# Designing a minibinder for a DUF6933 domain-containing protein

The target is a DUF6933 domain-containing protein from Vibrio parahaemolyticus.

Target sequence: MYQLRCTKKSQDLLGLRPQDLSDIESEHHILGNWYMHTFTQERQKCLFFMEEKTLMSFVLIGFKKSEFKHFNEAFKSGLLTLLELENAPNEILSSFENAEPNISFTKTDSRKLLGHVNDKMSLYQDFIYSDGGFEHCDLAQITAKLIECLKKSWIGHYQ

Starting binder sequence: NLEKELEEIAEKIAKLVKEFNEVAEKIEEEEEKGEEDEEEEMKKYLEARKLLIQILLNIARYEEVKKELEKKSGGGHGHKN

Here is the predicted structure of the unmutated complex.
Amino acid sequence: MYQLRCTKKSQDLLGLRPQDLSDIESEHHILGNWYMHTFTQERQKCLFFMEEKTLMSFVLIGFKKSEFKHFNEAFKSGLLTLLELENAPNEILSSFENAEPNISFTKTDSRKLLGHVNDKMSLYQDFIYSDGGFEHCDLAQITAKLIECLKKSWIGHYQ
Amino acid sequence: NLEKELEEIAEKIAKLVKEFNEVAEKIEEEEEKGEEDEEEEMKKYLEARKLLIQILLNIARYEEVKKELEKKSGGGHGHKN
């Protein structure tokens, strides 16, 4: 079970109305609770996701209305790519790949987490731009850079 | 003994999940108070990530031992499942 805490902009992009939103569940599900936001870059609509307890994040680029029926599989594909970059064991990757994703959508509930969403999303946009745009960037490598930036900040604190 | 090994791995997973939930609760508590410095906050997120990775690794190990136990007791794949 996944909960996606959607900003207003991301709700509008997906066409979610108030009756499509579930109540917020506060359960500590492993990889279960995410923030979702959207940004436009190079005239493409993109979705940004951030896990709320770890700040692990990924992006789906070029989101189109025709892809809404495949949203759950697109989310799962992005999650699998992220877990590969985190060196998750193949047995775990196969488990997630074989499971049907069950997704509920909620409102957001934390201004602090939205601040982290905005900060990380801005870093993705900056890296995409710096790498020469969508034509030249590699989103998996940008995700890997963000993973390393988090580790380096923590290590620098202890030095 | 594979059955004992499964029990030990399951106990380790349960402990790691409890620690993960404790870190997650601390993050939520600090959010409500609003006055933690950024470096201490980031340390908690990094600890949660570390625990998550450890949980995933132990789940994978549990499944490997379970498969080995099924080989010894069942003599093949696709048995009684």

Every structure and binding effect described here is computed, and none has been measured.

## The binder's first helix and the start of its second

Does a variant combining Ala24 to Arg, Glu28 to Tyr, Glu31 to Ile and Lys43 to Gly weaken or strengthen association with the target?

Prediction: It weakens it greatly, and the starting design remains the parent. In that design, binder Ala24 rests against target Lys53, Glu28 forms a salt bridge with the same lysine, and Glu31 meets target Ser110 and Lys112. Lys43 has no stable partner. The variant cannot be placed reliably, but removing acids and adding arginine plausibly suits this lysine-bearing surface poorly.

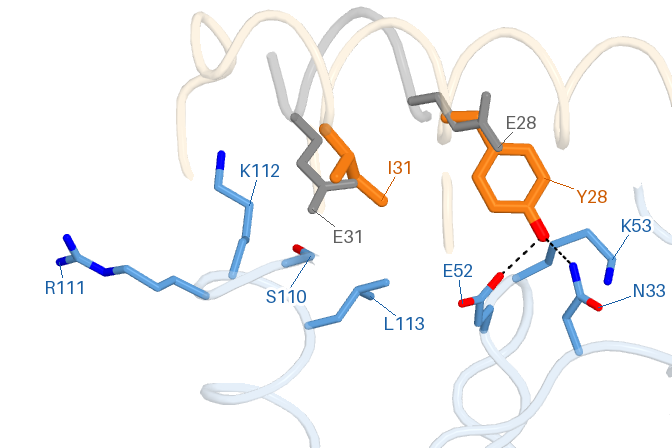
Glu28 to Tyr and Glu31 to Ile near target Lys53, Ser110 and Lys112, with old side chains gray, new ones orange and target residues blue. In every panel, a dashed line is a polar contact in that particular model; the description keeps to bonds found in a majority of the models.

Should I worry that Phe20 to Tyr, Glu28 to Asp and Lys43 to Arg might wreck binding?

Prediction: No, together they should enhance it, and this variant becomes the parent. Binder Tyr20 keeps the phenylalanine's contact with target Ile30, though not with Lys53. Asp28 preserves the salt bridge to target Lys53, adds a hydrogen bond to target His28 and no longer crowds the like-charged Glu52. Arg43 only grazes the target. The shorter acid may help, but its contribution is not isolated.

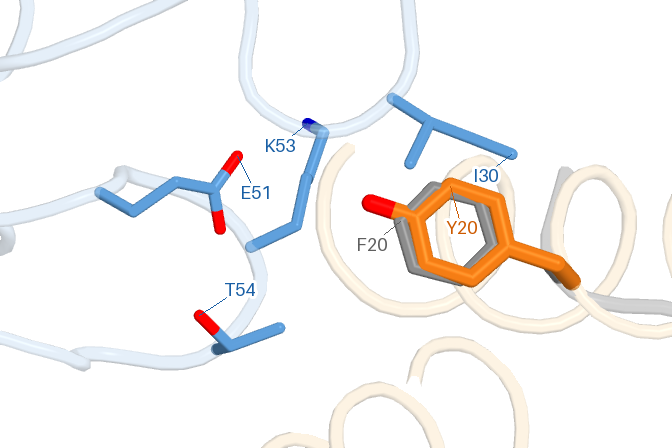
Phe20 to Tyr beside target Ile30, Lys53 and Thr54.

Does Met42 to Asn improve binding, or is it a liability?

Prediction: It is a liability, so the parent stays. Binder Met42 lies against target Leu55 and His116, whereas asparagine just brushes Ser153. In this setting, the short polar side chain seems to give up packing without gaining a firm partner.

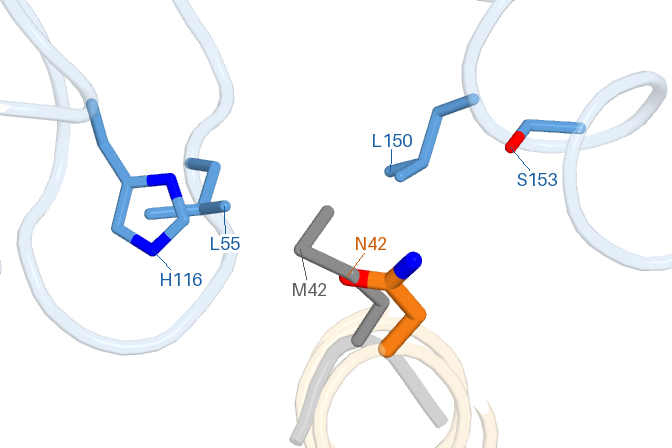
Met42 to Asn among target Leu55, His116, Leu150 and Ser153.

How does a variant with Ala24 to Leu, Asp28 to Leu, Glu31 to His and Arg43 to Ser compare with the parent in affinity?

Prediction: It falls far short and is dropped. No dependable binding arrangement emerges. The mutations again remove both binder acids facing target Lys53 and Lys112, which suggests that charge pairing matters here, although the other changes could contribute.

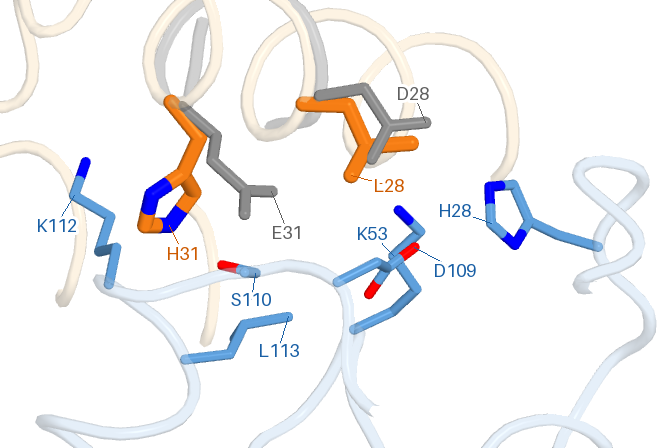
Glu31 to His and Asp28 to Leu near target His28, Lys53 and Lys112, with the variant laid onto the parent's pose.

Does Glu39 to Arg weaken or strengthen the association?

Prediction: It does neither, and the parent is kept. Binder Glu39 hydrogen-bonds to target His157, while arginine finds no lasting contact. That bond, near the end of the target chain, appears dispensable.

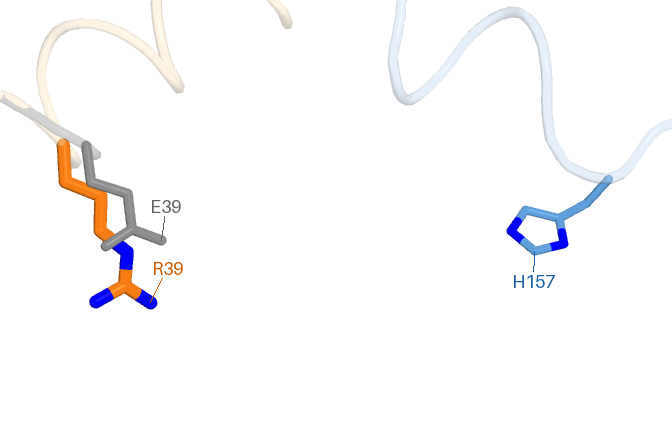
Glu39 to Arg beside target His157.

## The hydrophobic patch around target Ile30 and Ile92

Is there reason to fear that Leu52 to Arg will damage binding?

Prediction: Yes, binding worsens sharply, and the mutation is discarded. Binder Leu52 nestles against target Ile30, Leu31 and Met56. With arginine there is no convincing model of the complex, probably because a long, charged side chain is costly to bury among these nonpolar residues.

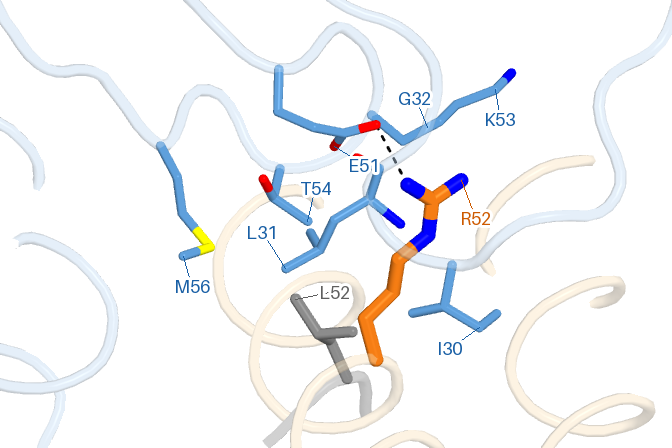
Leu52 to Arg near target Ile30, Leu31 and Met56.

Is Leu56 to Ile an improvement or a liability?

Prediction: It is a liability, and leucine stays. Both side chains touch target Ile92, so the contacts explain little. Isoleucine branches closer to the backbone and may alter the fit; binder Glu64 also ends up near the like-charged target Glu91.

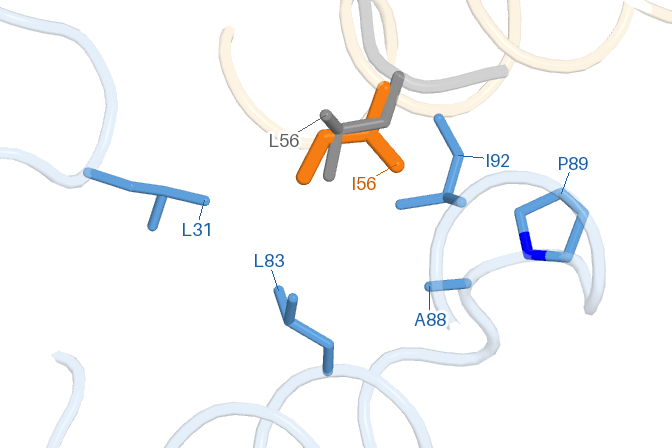
Leu56 to Ile near target Leu31, Leu83 and Ile92.

How does the Leu52 to Val variant measure up to the parent in affinity?

Prediction: It outperforms the parent and replaces it. Binder Val52 keeps target Ile30 and Leu31 but lets go of Met56, while binder Tyr20 gains contact with target Lys53. A smaller side chain that is still nonpolar may let the helices settle more comfortably.

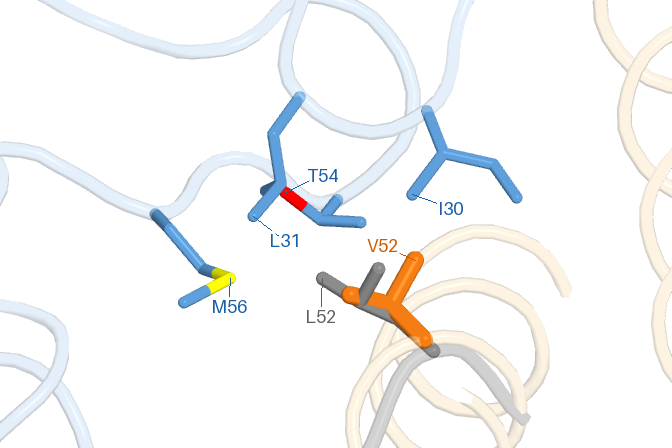
Leu52 to Val near target Ile30, Leu31 and Met56.

Does Ala60 to Val loosen or tighten the binder's hold?

Prediction: It loosens it greatly, so alanine is retained. Binder Ala60 sits against target Pro89 and Ile92, whereas valine touches Glu91 and Ile92. In this parent's pose, there may be too little room beside the proline for a branched side chain.

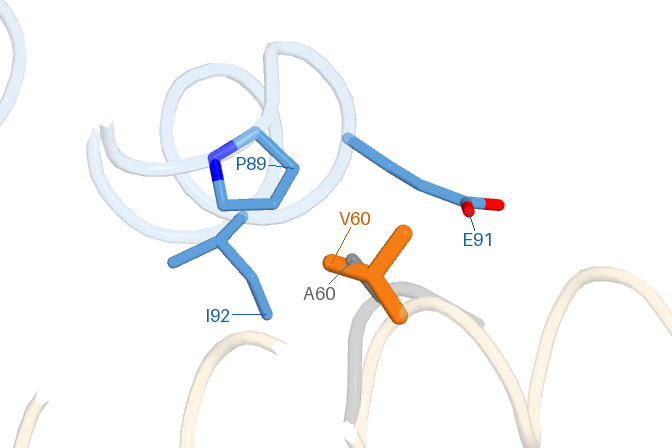
Ala60 to Val beside target Pro89, Glu91 and Ile92.

## Along the second helix, from target Trp154 to Glu91

Should I be concerned about combining Ala24 to Leu, Glu39 to Lys, Met42 to Asn and Ile59 to Gln?

Prediction: No, binding should improve, and this variant becomes the parent. The binder shifts on the target. Its Asn42 trades methionine's contacts with target Leu55 and Trp154 for packing on Leu150 and a hydrogen bond to Ser153. Leu24 touches target Lys53, Lys39 stays peripheral, and Gln59 gives up the contact with target Ile92.

Binder Glu31 gains a salt bridge to target Lys112 and a hydrogen bond to His116, while Asp28 loses its bridge to Lys53. Asn42 was unfavorable alone in an earlier parent, so its value may depend on the new pose. No single mutation can take the credit.

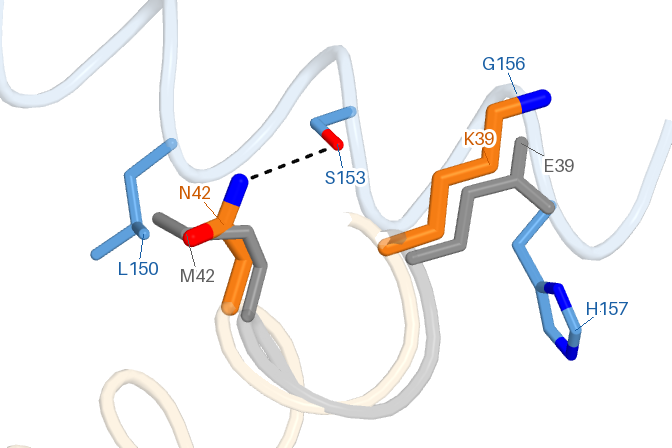
Met42 to Asn and Glu39 to Lys near target Leu150, Ser153 and His157, with the old binder laid onto the new pose.

Taken together, do Arg43 to Glu, Leu46 to Arg, Leu56 to Phe and Leu57 to Ser help or hinder binding?

Prediction: They hinder it and are not kept. Binder position 43 loses target Trp154, and position 46 exchanges packing on Leu150, Lys151 and Trp154 for a salt bridge to Glu148. Phe56 reaches target Leu83 but leaves Ile92, and Ser57 keeps only Ile92, losing Pro89 and Glu91. The pose shifts, breaking hydrogen bonds from binder Glu31, Asn42 and Arg49. The new contacts apparently do not repay these losses.

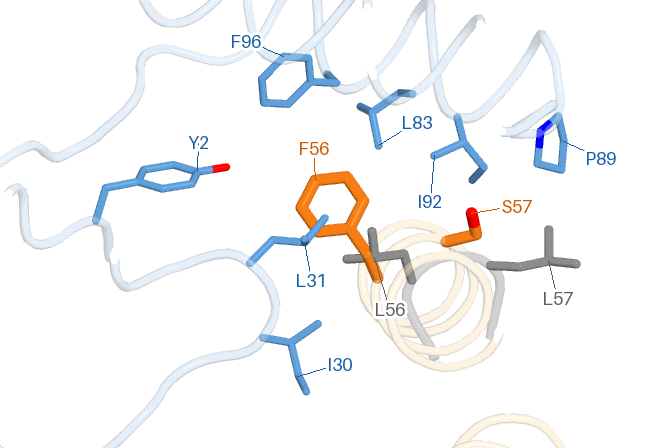
Leu56 to Phe and Leu57 to Ser near target Leu83, Pro89, Ile92 and Phe96.

Where does a variant with Val17 to Leu, Asp28 to Met and Arg49 to Lys stand against the parent in affinity?

Prediction: It falls well below the parent, which stays. Binder Arg49 hydrogen-bonds to the backbone of target Thr54 and Leu55 and forms a salt bridge with Glu86. Lysine keeps the bridge but not the backbone bonds, suggesting that arginine's broad guanidinium group supplies more than charge. Other changes cloud that reading: Leu17 gains target Ile30, Met28 makes no steady contact, and binder Glu31 loses its bonds to target Lys112 and His116.

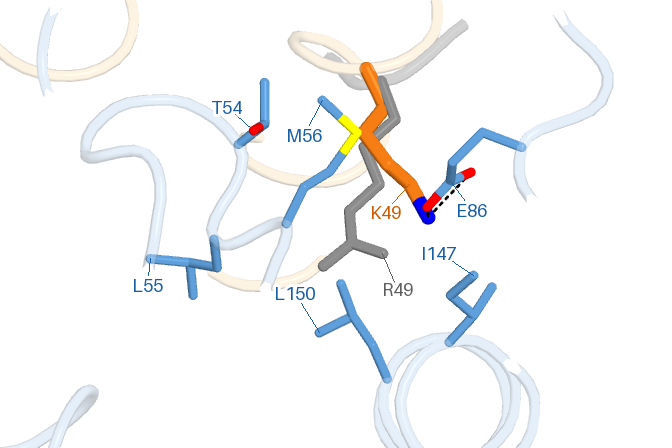
Arg49 to Lys among target Thr54, Leu55, Met56 and Glu86.

Do Tyr20 to Phe, Glu40 to Trp, Arg43 to Tyr and Leu46 to Ala together weaken or strengthen the association?

Prediction: They weaken it substantially, and none is carried forward. Binder Phe20 adds contacts with target Lys53 and Thr54, but Trp40, Tyr43 and Ala46 have no consistent partners. Stripping the packing from target Leu150, Lys151 and Trp154 is a likely cause. Binder Arg49 also loses its backbone bond to target Leu55.

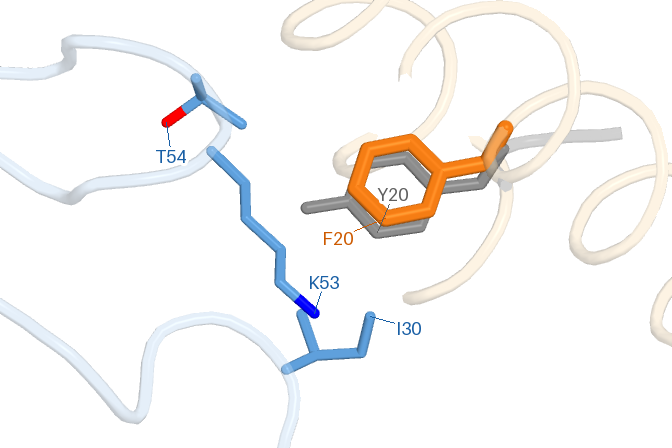
Tyr20 to Phe beside target Ile30, Lys53 and Thr54.

## The binder's tail and the margins and middle of the interface

Might His79 to Ser spoil binding?

Prediction: No, it seems to leave binding alone, and the parent stands. This position lies in the binder's tail, where neither side chain engages the target steadily.

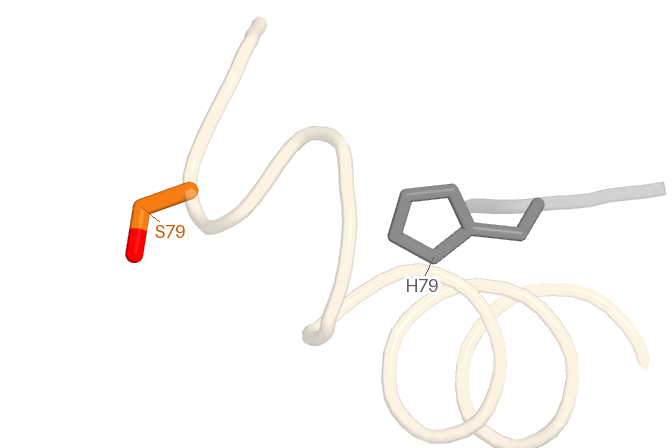
His79 to Ser, with the old binder laid onto the new pose and no target residue close enough to draw.

Is the combination of Tyr20 to Gln, Asn42 to Trp and Arg61 to His an asset or a liability?

Prediction: It is a serious liability and is set aside. Binder Gln20 loses target Ile30, Trp42 leans on Lys151 instead of Leu150 and Ser153, and His61 touches Ile92 in place of arginine's salt bridge to Glu91. The binder shifts, and its Glu31 parts from target Lys112 and His116. With anchors disturbed at both ends, the blame cannot be narrowed down.

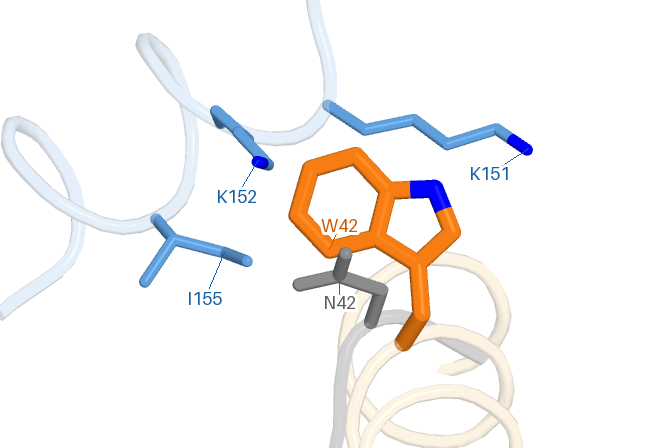
Asn42 to Trp near target Lys151, Lys152 and Ile155, with the old binder laid onto the new pose.

How does the Glu47 to Lys variant compare with the parent in affinity?

Prediction: It matches the parent closely and is not adopted. Binder position 47 has no regular target partner before or after, which probably explains why reversing its charge matters so little.

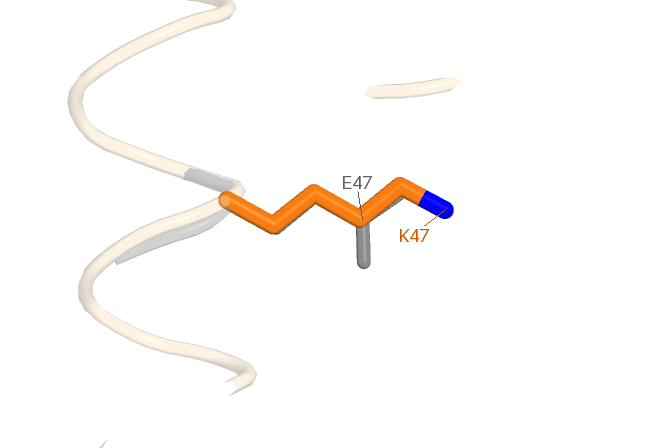
Glu47 to Lys, with no target residue close enough to draw.

Do Glu40 to Asp, Arg43 to Ser and Ala60 to Val together loosen or tighten binding?

Prediction: They do neither, so the parent is unchanged. Binder position 40 stays out of contact, and Ser43 still touches target Trp154. Val60 keeps target Glu91 and adds Ser95. Valine was very costly earlier, but in this parent position 60 no longer sits against target Pro89, which may leave room for it.

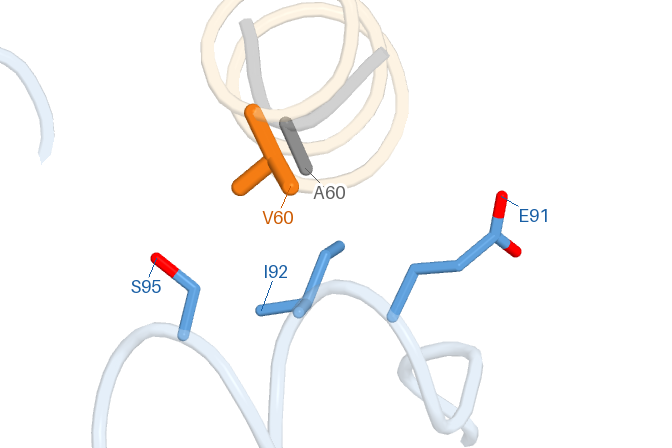
Ala60 to Val beside target Glu91, Ile92 and Ser95.

Should I worry about Glu41 to Pro, Arg49 to Ile, Ile55 to Phe and Ala60 to Glu?

Prediction: Yes, binding deteriorates badly, and the parent is kept. The variant has no trustworthy pose, so the causes are inferred. Binder Ile49 cannot reproduce arginine's polar bonds, Pro41 may disrupt the helix, Phe55 adds bulk by target Ile30, and Glu60 puts an acid beside target Glu91.

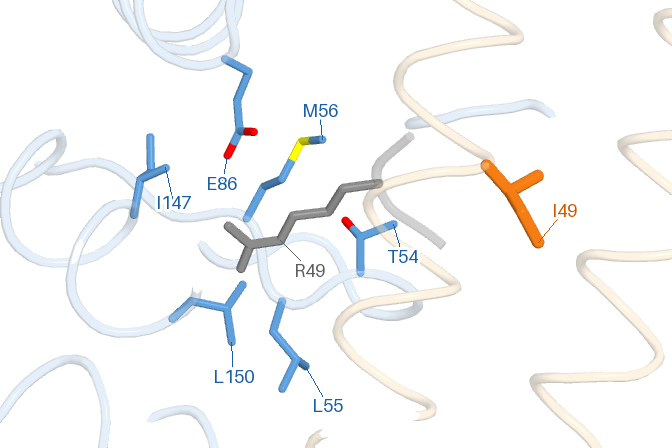
Arg49 to Ile near target Thr54, Leu55 and Glu86, with the variant laid onto the parent's pose.

## What this target wants from a binder

The best design carries Phe20 to Tyr, Ala24 to Leu, Glu28 to Asp, Glu39 to Lys, Met42 to Asn, Lys43 to Arg, Leu52 to Val and Ile59 to Gln. It is predicted to bind far better than the starting design, with a confidently modelled interface.

Final binder sequence: NLEKELEEIAEKIAKLVKEYNEVLEKIDEEEEKGEEDEKEENRKYLEARKLVIQILLNQARYEEVKKELEKKSGGGHGHKN

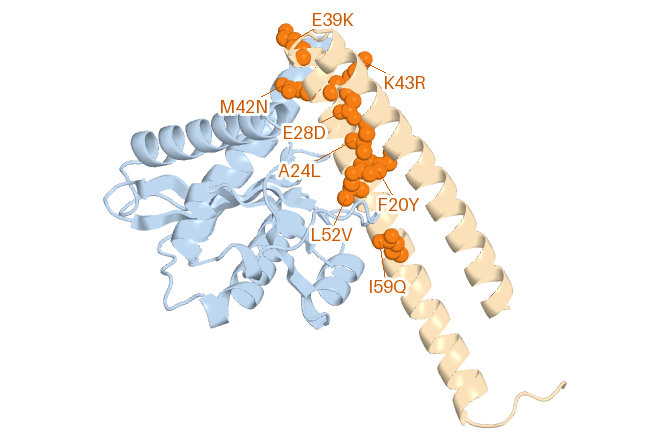
The final complex, with the target pale blue, the binder pale orange and side chains that differ from the start as orange spheres.

The predictions favor nonpolar cover for target Ile30, Leu31, Ile92 and Phe96: a compact valine at binder position 52 and leucine at 56, flanked by Tyr20, Ile55 and Leu57. They also favor leucine at binder position 46, against target Leu150 and Trp154.

The favored polar anchors are binder Arg49, which grips the target's backbone and Glu86, and binder Glu31, which meets target Lys112 and His116. Binder Asn42 and Arg61 add bonds to target Ser153 and Glu91. Evidence for these residues and for Leu46 comes from contacts and combined mutations, so their individual worth is uncertain.

The predictions argue against a charge at binder position 52, isoleucine at 56, replacing Arg49, and removing the acids at 28 and 31 together. Choices at binder positions 42 and 60 appear to depend on the pose, while the mutations tried alone at 39, 47 and 79 make little predicted difference.